Side-chain chemistry of a nanobody against a Trypanosoma A/B barrel protein

How can a nanobody's loops fit a surface where hydrocarbon, charged groups and exposed backbone lie side by side? That was the problem posed by this site on a stress-response A/B barrel domain-containing protein from Trypanosoma.

The target sequence was: MPSVMHVALFRLRDGMDENKIASLLQAAREEIPGVVEIHFGANKVRSTKHGGLSTNDQTHALVSRHEHKEHFKNYILHPRHLELMQYICSFAVAPATVVNFYANERPHL

The starting nanobody was: AVQLQASGGGFVQPGGSLRLSCAASGFTFLIYAIGWFRQAPGKEREFVSAIRRDGDRTYYADSVKGRFTISRDNSKNTVYLQMNSLRAEDTATYYCAAGFEIDDDGILYAYWGQGTQVTVSS

In silico complex, binder last:
């Protein structure tokens, strides 16, 4: 069965405690079954002055990979995920943009 | 701690209207879909209505279509259920729940509130 990729884009106000978010991410990695990887970060890796590449309004992203769809559904309701999302959500200023897809499928085109 | 509070219930005659509110403390609704459910004594909890986090996609049980309208005001961190043309069979405890949109058809509801009683009788 293919793994599930989860991508969430956020607009967050300033003020996150770096240690708290790191601790919440580590707990999710260690305690939630089937989390292959999980990353959260600020939209700070950027090109610069020419080319017209600009940050859209999204300030942060969360990306995770889960072994199977069943693992992903259990992750969503897992207490460690809920704690992580409650913290991130407390800084949100707009609805998140979310995409979920099956990894390891070959894209056409 | 996250708490969802449904309010606005009451006693109303058939044909009357009520407006329910769902508010949360401890988090913002911006990344959540919100659903309304109801449960009458001796019956299973049933779906009533839902609104996705973008506010444009709404869903209704067939029994309430045309009579109930769900809306959200993310600036007030509140979701509303306007209930018109109320009938005796709408009598129930109404619960709001917050959840995560996982695909086109699915919401996984993670947070459930205390309910508010709606009683429709002459």
């Amino acid at each position: 069965m293919p793994s599930v990729m989860h991508v969430a884009l956020f607009r967050l106000r300033d003020g996150m405690d770096e240690n708290k978010i790191a601790s919440l991410l580590q707990a999710a990695r260690e305690e939630i079954p089937g989390v292959v990887e999980i990353h959260f970060g600020a939209n700070k890796v950027r090109s610069t002055k020419h080319g017209g590449l600009s940050t859209n309004d999204q300030t942060h992203a969360l990306v995770s990979r889960h072994e199977h769809k069943e693992h992903f559904k259990n992750y969503i309701l897992h207490p460690r995920h809920l704690e992580l999302m409650q913290y991130i959500c407390s800084f949100a200023v707009a609805p998140a943009t979310v995409v979920n897809f099956y990894a390891n499928e070959r894209p056409h085109l | 701690a996250v708490q969802l509070q449904a309010s606005g219930g009451g006693f109303v005659q058939p044909g009357g209207s009520l407006r329910l509110s769902c508010a949360a403390s401890g988090f913002t609704f911006l990344i959540y879909a919100i659903g309304w459910f109801r449960q009458a004594p001796g019956k299973e909890r049933e779906f009533v209505s839902a609104i996705r986090r973008d506010g444009d996609r709404t869903y209704y049980a067939d029994s309430v279509k045309g009579r109930f309208t769900i809306s959200r005001d993310n600036s007030k961190n509140t979701v509303y259920l306007q209930m018109n043309s109320l009938r005796a069979e709408d009598t129930a405890t109404y619960y709001c729940a917050a959840g995560f949109e996982i695909d086109d058809d699915g919401i996984l509801y993670a947070y459930w509130g205390q309910g508010t009683q709606v009683t429709v009788s002459s």

All structures and binding effects here were computed, and none was tested experimentally. Residues are numbered sequentially along each chain, without an antibody numbering scheme. Each step mutated the reference, meaning the best design so far, and was judged against it.

The binder bearing L108V+A110V, in CDR3, was predicted to engage the target less tightly than the starting reference. Its Leu108 had rested against target Lys73, Ile76 and Leu77, and its Ala110 against target Leu82. The variant could not be placed reliably, so neither valine could be singled out.

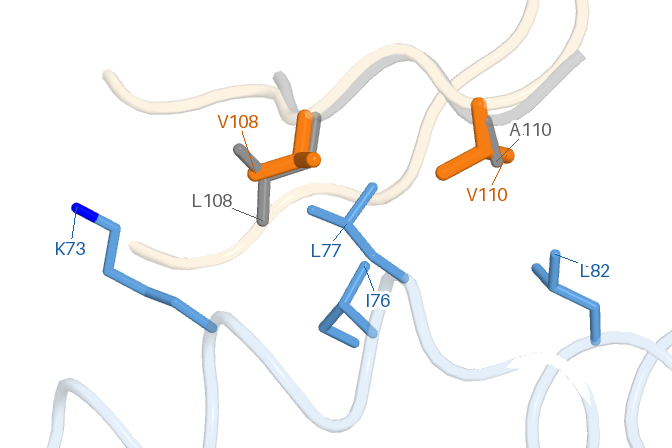
L108V+A110V near target Lys73, Ile76, Leu77 and Leu82, with old side chains gray, new ones orange and target residues blue. Each close-up shows one of several predicted models, with close polar atoms joined by dashes; only those that persist from model to model count as bonds in the text.

The D56S+G106E variant gained predicted affinity and became the reference. Position 56, in CDR2, made no lasting contact either way. In CDR3, where glycine had also made none, Glu106 formed salt bridges with target Lys69 and Lys73. Binder Ile102 reached Lys73 too, while some CDR1 packing lapsed. Charge pairing was the likeliest explanation, though neither mutation was tested alone.

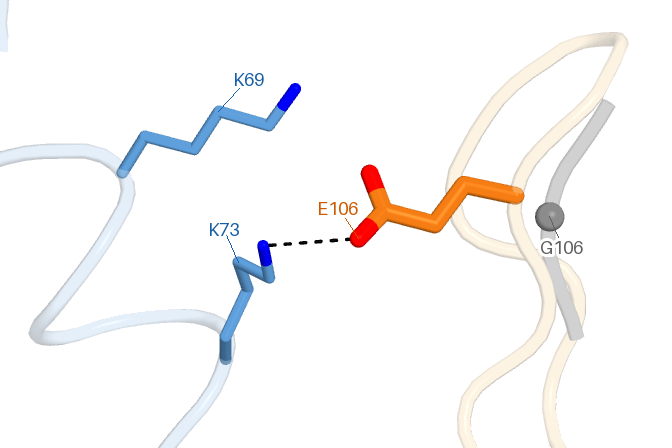
G106E with target Lys69 and Lys73.

Modelled binding after Y109K, in CDR3, was far weaker. The tyrosine had only grazed target Leu77, yet the lysine variant had no dependable pose. So little contact could not explain the loss; perhaps the ring supported the loop itself.

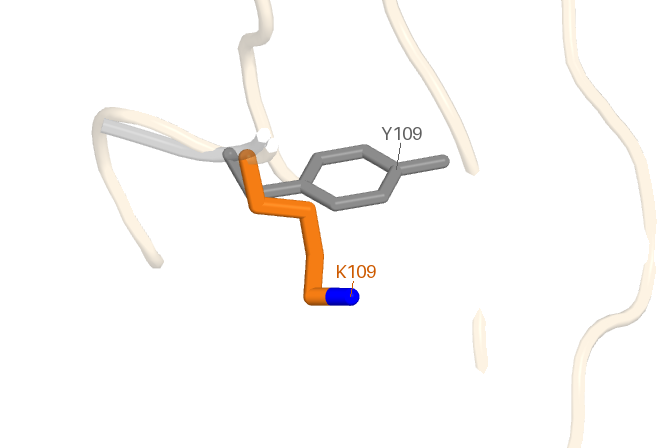
Y109K, with no target residue near enough to draw.

With I102T+Y111M, both in CDR3, the binder was expected to hold less tightly than the reference. Ile102 had packed against target Phe72 and Lys73, with its backbone hydrogen-bonded to Asn100; threonine merely brushed Asn100. Tyr111 had leaned on target Leu82, whereas methionine skimmed Gln86. Lost helix packing plausibly outweighed some recovered CDR1 contact.

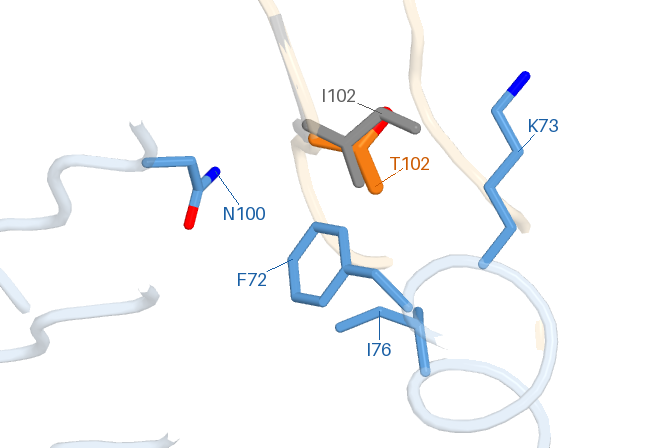
I102T with target Phe72, Lys73, Ile76 and Asn100.

The F100N variant lost a great deal of predicted affinity. This CDR3 ring had lain against target Ile76, His81, Leu82 and Met85, and no credible pose emerged without it. A small, polar amide was presumably a poor cover for that largely hydrophobic patch.

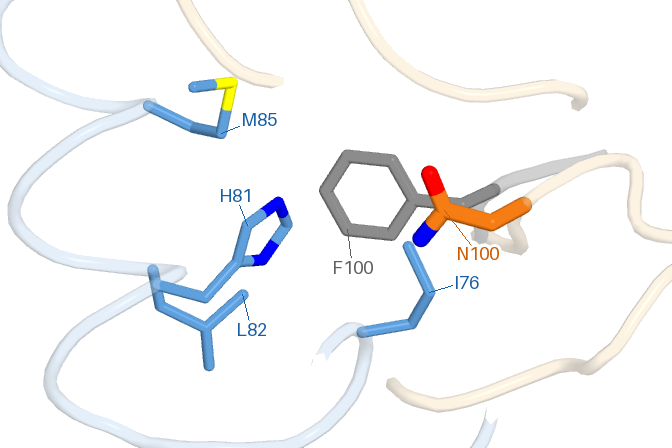
F100N with target Ile76, His81, Leu82 and Met85.

Computed binding after D105G was far stronger, and this variant became the reference. Neither residue at this CDR3 position touched the target steadily, but in CDR1, Phe27 gained contact with target Cys89, and Ile31 with target Phe10 and Ala96. The effect seemed indirect: glycine may have allowed a more favorable turn, or removing a charge may have eased repulsion within an acidic loop.

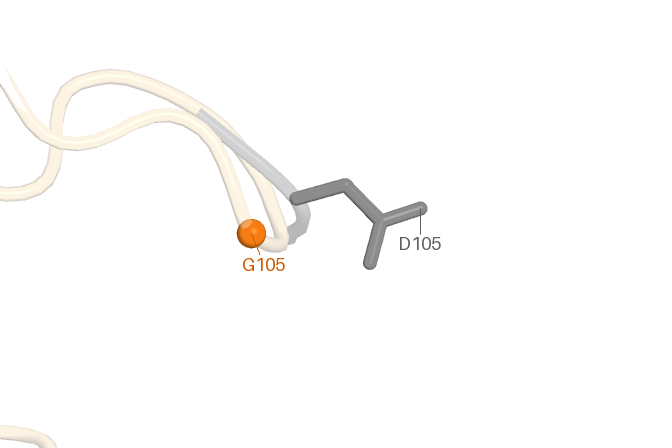
D105G, with no target residue within drawing range.

The binder carrying L30K+R53Q was predicted to grip less tightly than the reference. In CDR1, Leu30 had lined the target loop from Ala92 to Pro95, and lysine let go of Ala92. In CDR2, Gln53 kept arginine's hydrogen bond to the target's Ala96 backbone but traded packing on Ala96 and Val98 for Pro95. Binder Val2 and Ile31 also lost contacts. This step alone could not divide the blame.

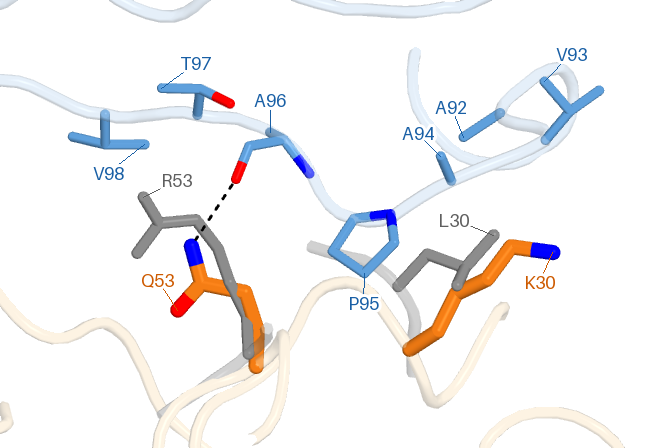
L30K+R53Q along target Ala92 through Val98.

The R53Q+I102V variant gained modelled affinity and became the reference. Gln53 again held the target's Ala96 backbone, without arginine's packing. Val102 stayed against target Phe72 and Ile76 but gave up Lys73 and the backbone bond to Asn100, while binder Phe100 left target Leu82. These losses did not explain the gain. Still, glutamine's presence in an improved design suggested that Lys30 had been the previous step's liability.

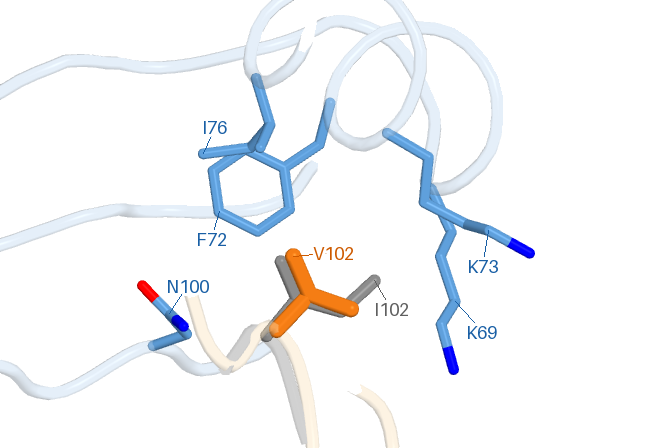
I102V with target Lys69, Phe72, Lys73, Ile76 and Asn100.

Predicted binding after L30N was weaker. Leucine had covered target Ala92 through Pro95, with a backbone-to-backbone hydrogen bond to Ala96. Asparagine bonded to the Ala92 backbone but packed only against Ala94. A new hydrogen bond apparently could not repay the loss of broad nonpolar contact.

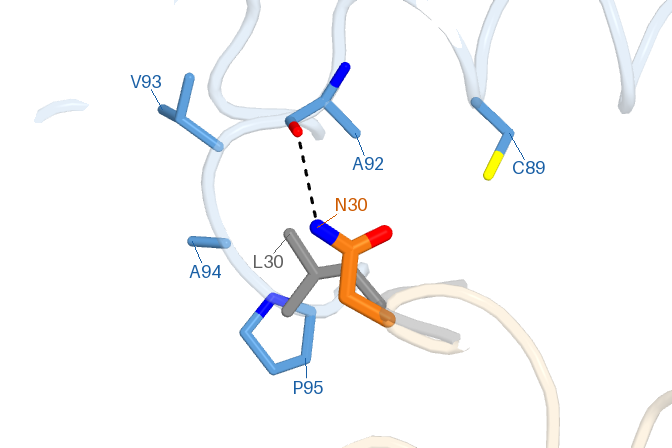
L30N with target Cys89 and Ala92 through Pro95.

The binder bearing L30S+L108W was computed to engage far less tightly than the reference. Leu30 had lain along the target loop, and Leu108 against target Lys73, Ile76 and Leu77. No trustworthy pose remained. Serine may have been too small and polar, tryptophan too bulky, or both.

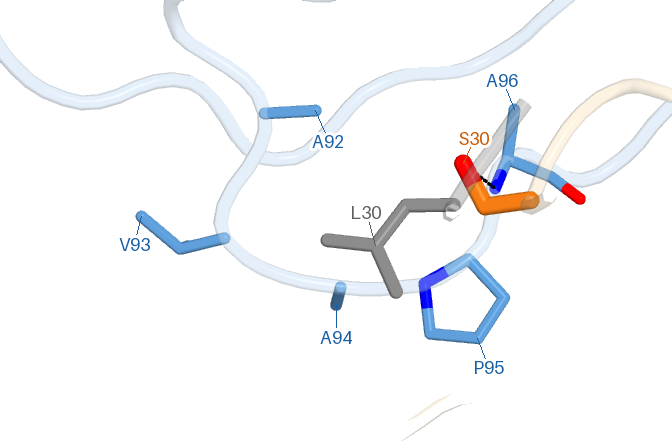
L30S with target Ala92 through Ala96.

The I31R+D103G variant lost predicted affinity. In CDR1, Ile31 had nestled among target Phe10, Met85, Cys89 and Ala96; arginine kept Met85 and Cys89 and reached Val98, but left the others. In CDR3, glycine removed Asp103's salt bridge to target Lys69, and binder Glu106 lost that lysine as well. Either poorer nonpolar fit or lost charge pairing could have been responsible.

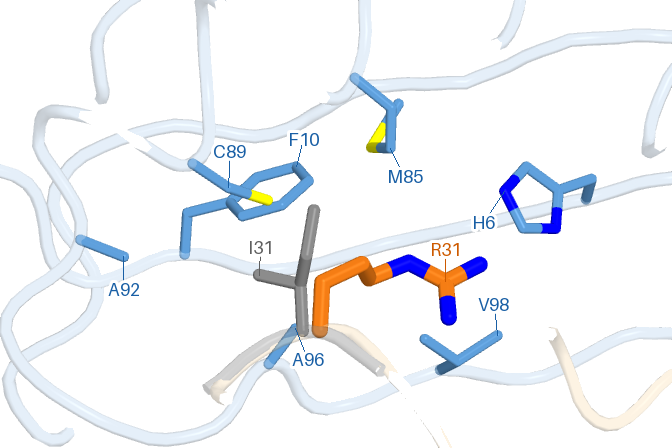
I31R with target residues including Phe10, Met85, Cys89, Ala96 and Val98.

Expected binding after F27L+V102I was about the same, so the reference stood. In CDR1, Phe27 had scarcely reached target Cys89, and leucine made no stable contact. Ile102 recovered target Lys73 and the backbone bond to Asn100, while binder Asp103 lost its bridge to Lys69. These changes may have cancelled out.

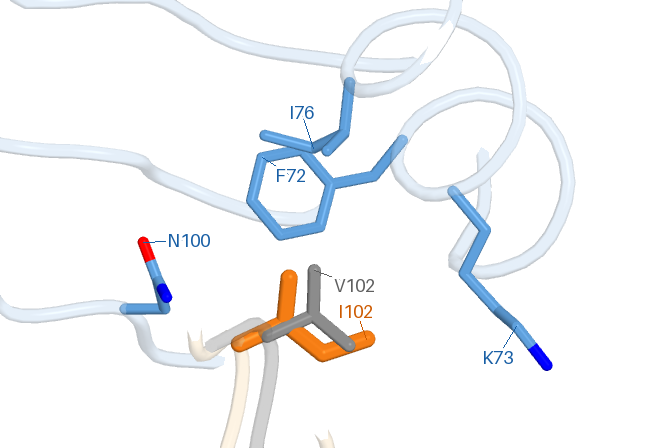
V102I with target Phe72, Lys73, Ile76 and Asn100.

With V102L, the binder was predicted to hold far less tightly than the reference. Leucine kept target Phe72 and Ile76, added Lys73 and the Asn100 bond, and cost binder Asp103 its salt bridge, just as isoleucine had. Contacts therefore did not explain the drop. Valine and isoleucine both branch at the beta carbon, next to the backbone, and that shape may have suited the loop better.

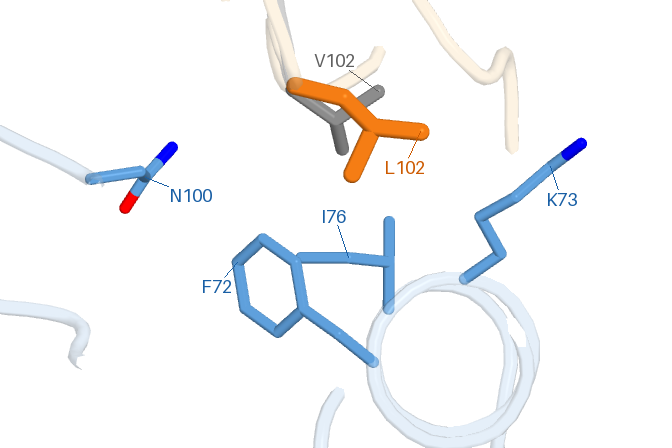
V102L with target Phe72, Lys73, Ile76 and Asn100.

The V102W+Y111N variant lost computed affinity. Tryptophan left target Phe72 and lay against Lys69, Lys73 and Ile76, and the salt bridges from binder Asp103 and Glu106 disappeared, possibly crowded out by the large ring. Asn111 also failed to keep tyrosine's hydrogen bond to target Gln86, so the cost may have been shared.

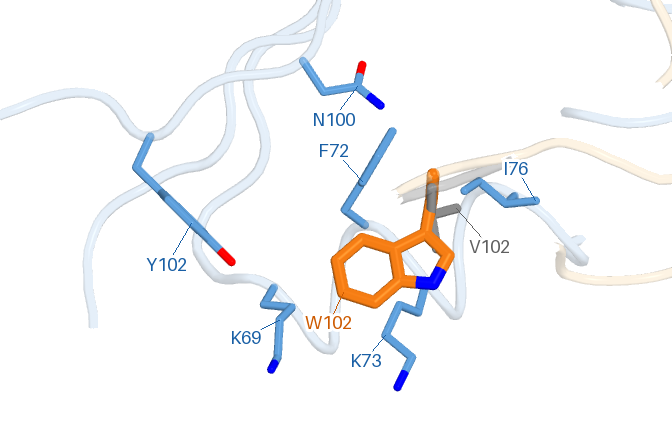
V102W with target residues including Lys69, Phe72, Lys73 and Ile76.

Modelled binding after D103Y+E106Y was far weaker. Binder Asp103 had paired with target Lys69, and Glu106 with Lys69 and Lys73. The variant could not be positioned with confidence, which suggested that neutral aromatic rings were no substitute for carboxylates beside these lysines.

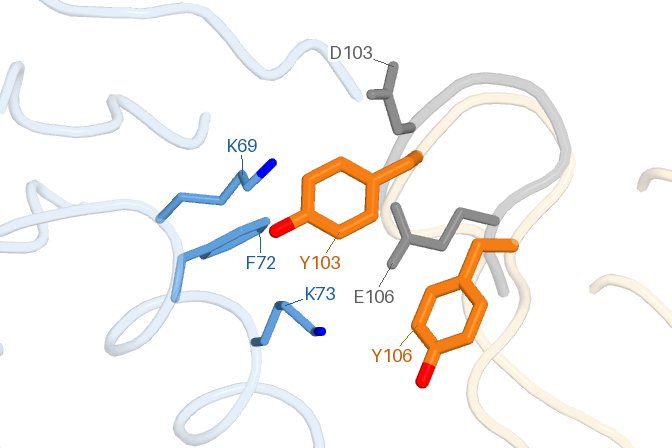
D103Y+E106Y with target Lys69, Phe72 and Lys73.

The binder bearing Y32D, in CDR1, was predicted to engage far less tightly than the reference. Tyrosine had rested on target Cys89, whereas aspartate found no steady partner, and the nanobody shifted. Its Phe27 met target Ser90 and its Phe29 met Ala94 and Pro95, while its Leu30 slipped off Ala92 and Val93. The ring probably helped to seat CDR1.

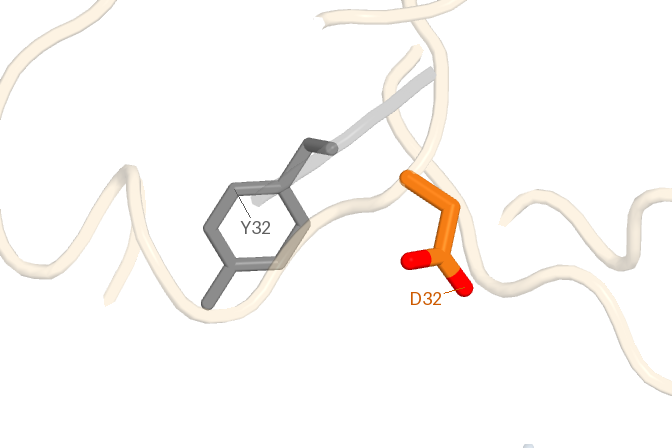
Y32D, with the old binder laid onto the new pose and no target residue close enough to draw.

The best design overall carried R53Q+D56S+I102V+D105G+G106E and was predicted to bind far better than the start, with a confidently modelled interface.

Its sequence was: AVQLQASGGGFVQPGGSLRLSCAASGFTFLIYAIGWFRQAPGKEREFVSAIRQDGSRTYYADSVKGRFTISRDNSKNTVYLQMNSLRAEDTATYYCAAGFEVDDGEILYAYWGQGTQVTVSS

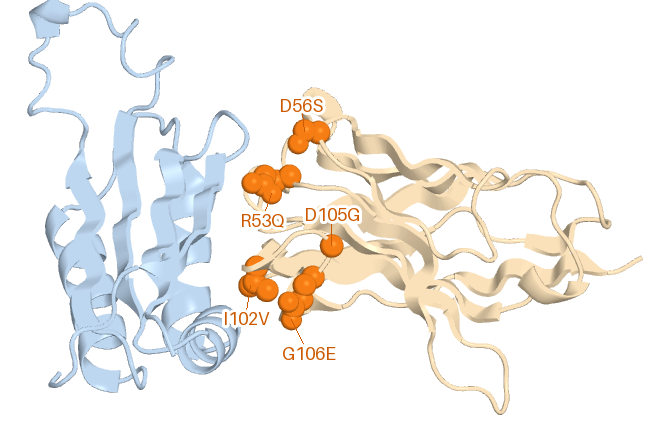
The whole final complex, with the target pale blue, the binder pale orange and side chains that differ from the start as orange spheres.

So what did this target want from a binder? The predictions favored nonpolar packing in CDR1: Leu30 along the target's Ala92 to Pro95 loop, Ile31 against Phe10 and Met85, and Tyr32 on Cys89. In CDR3, they favored Phe100 and Leu108 on the target's helices, and valine or isoleucine at position 102 beside target Phe72. Around that packing, they favored acidic Asp103 and Glu106 facing the target's lysines, and glycine at binder position 105. Binder Gln53 and Tyr111 supplied hydrogen bonds to the target's Ala96 backbone and Gln86, respectively, though their separate worth was not established.

The predictions argued against polar or charged replacements at the packing positions, leucine at binder position 102, and exchanging the acidic pair for aromatics. Tryptophan at 102 or 108 looked unpromising, though each was seen only alongside another mutation. They also favored keeping binder Tyr109 over lysine, even though it hardly met the target.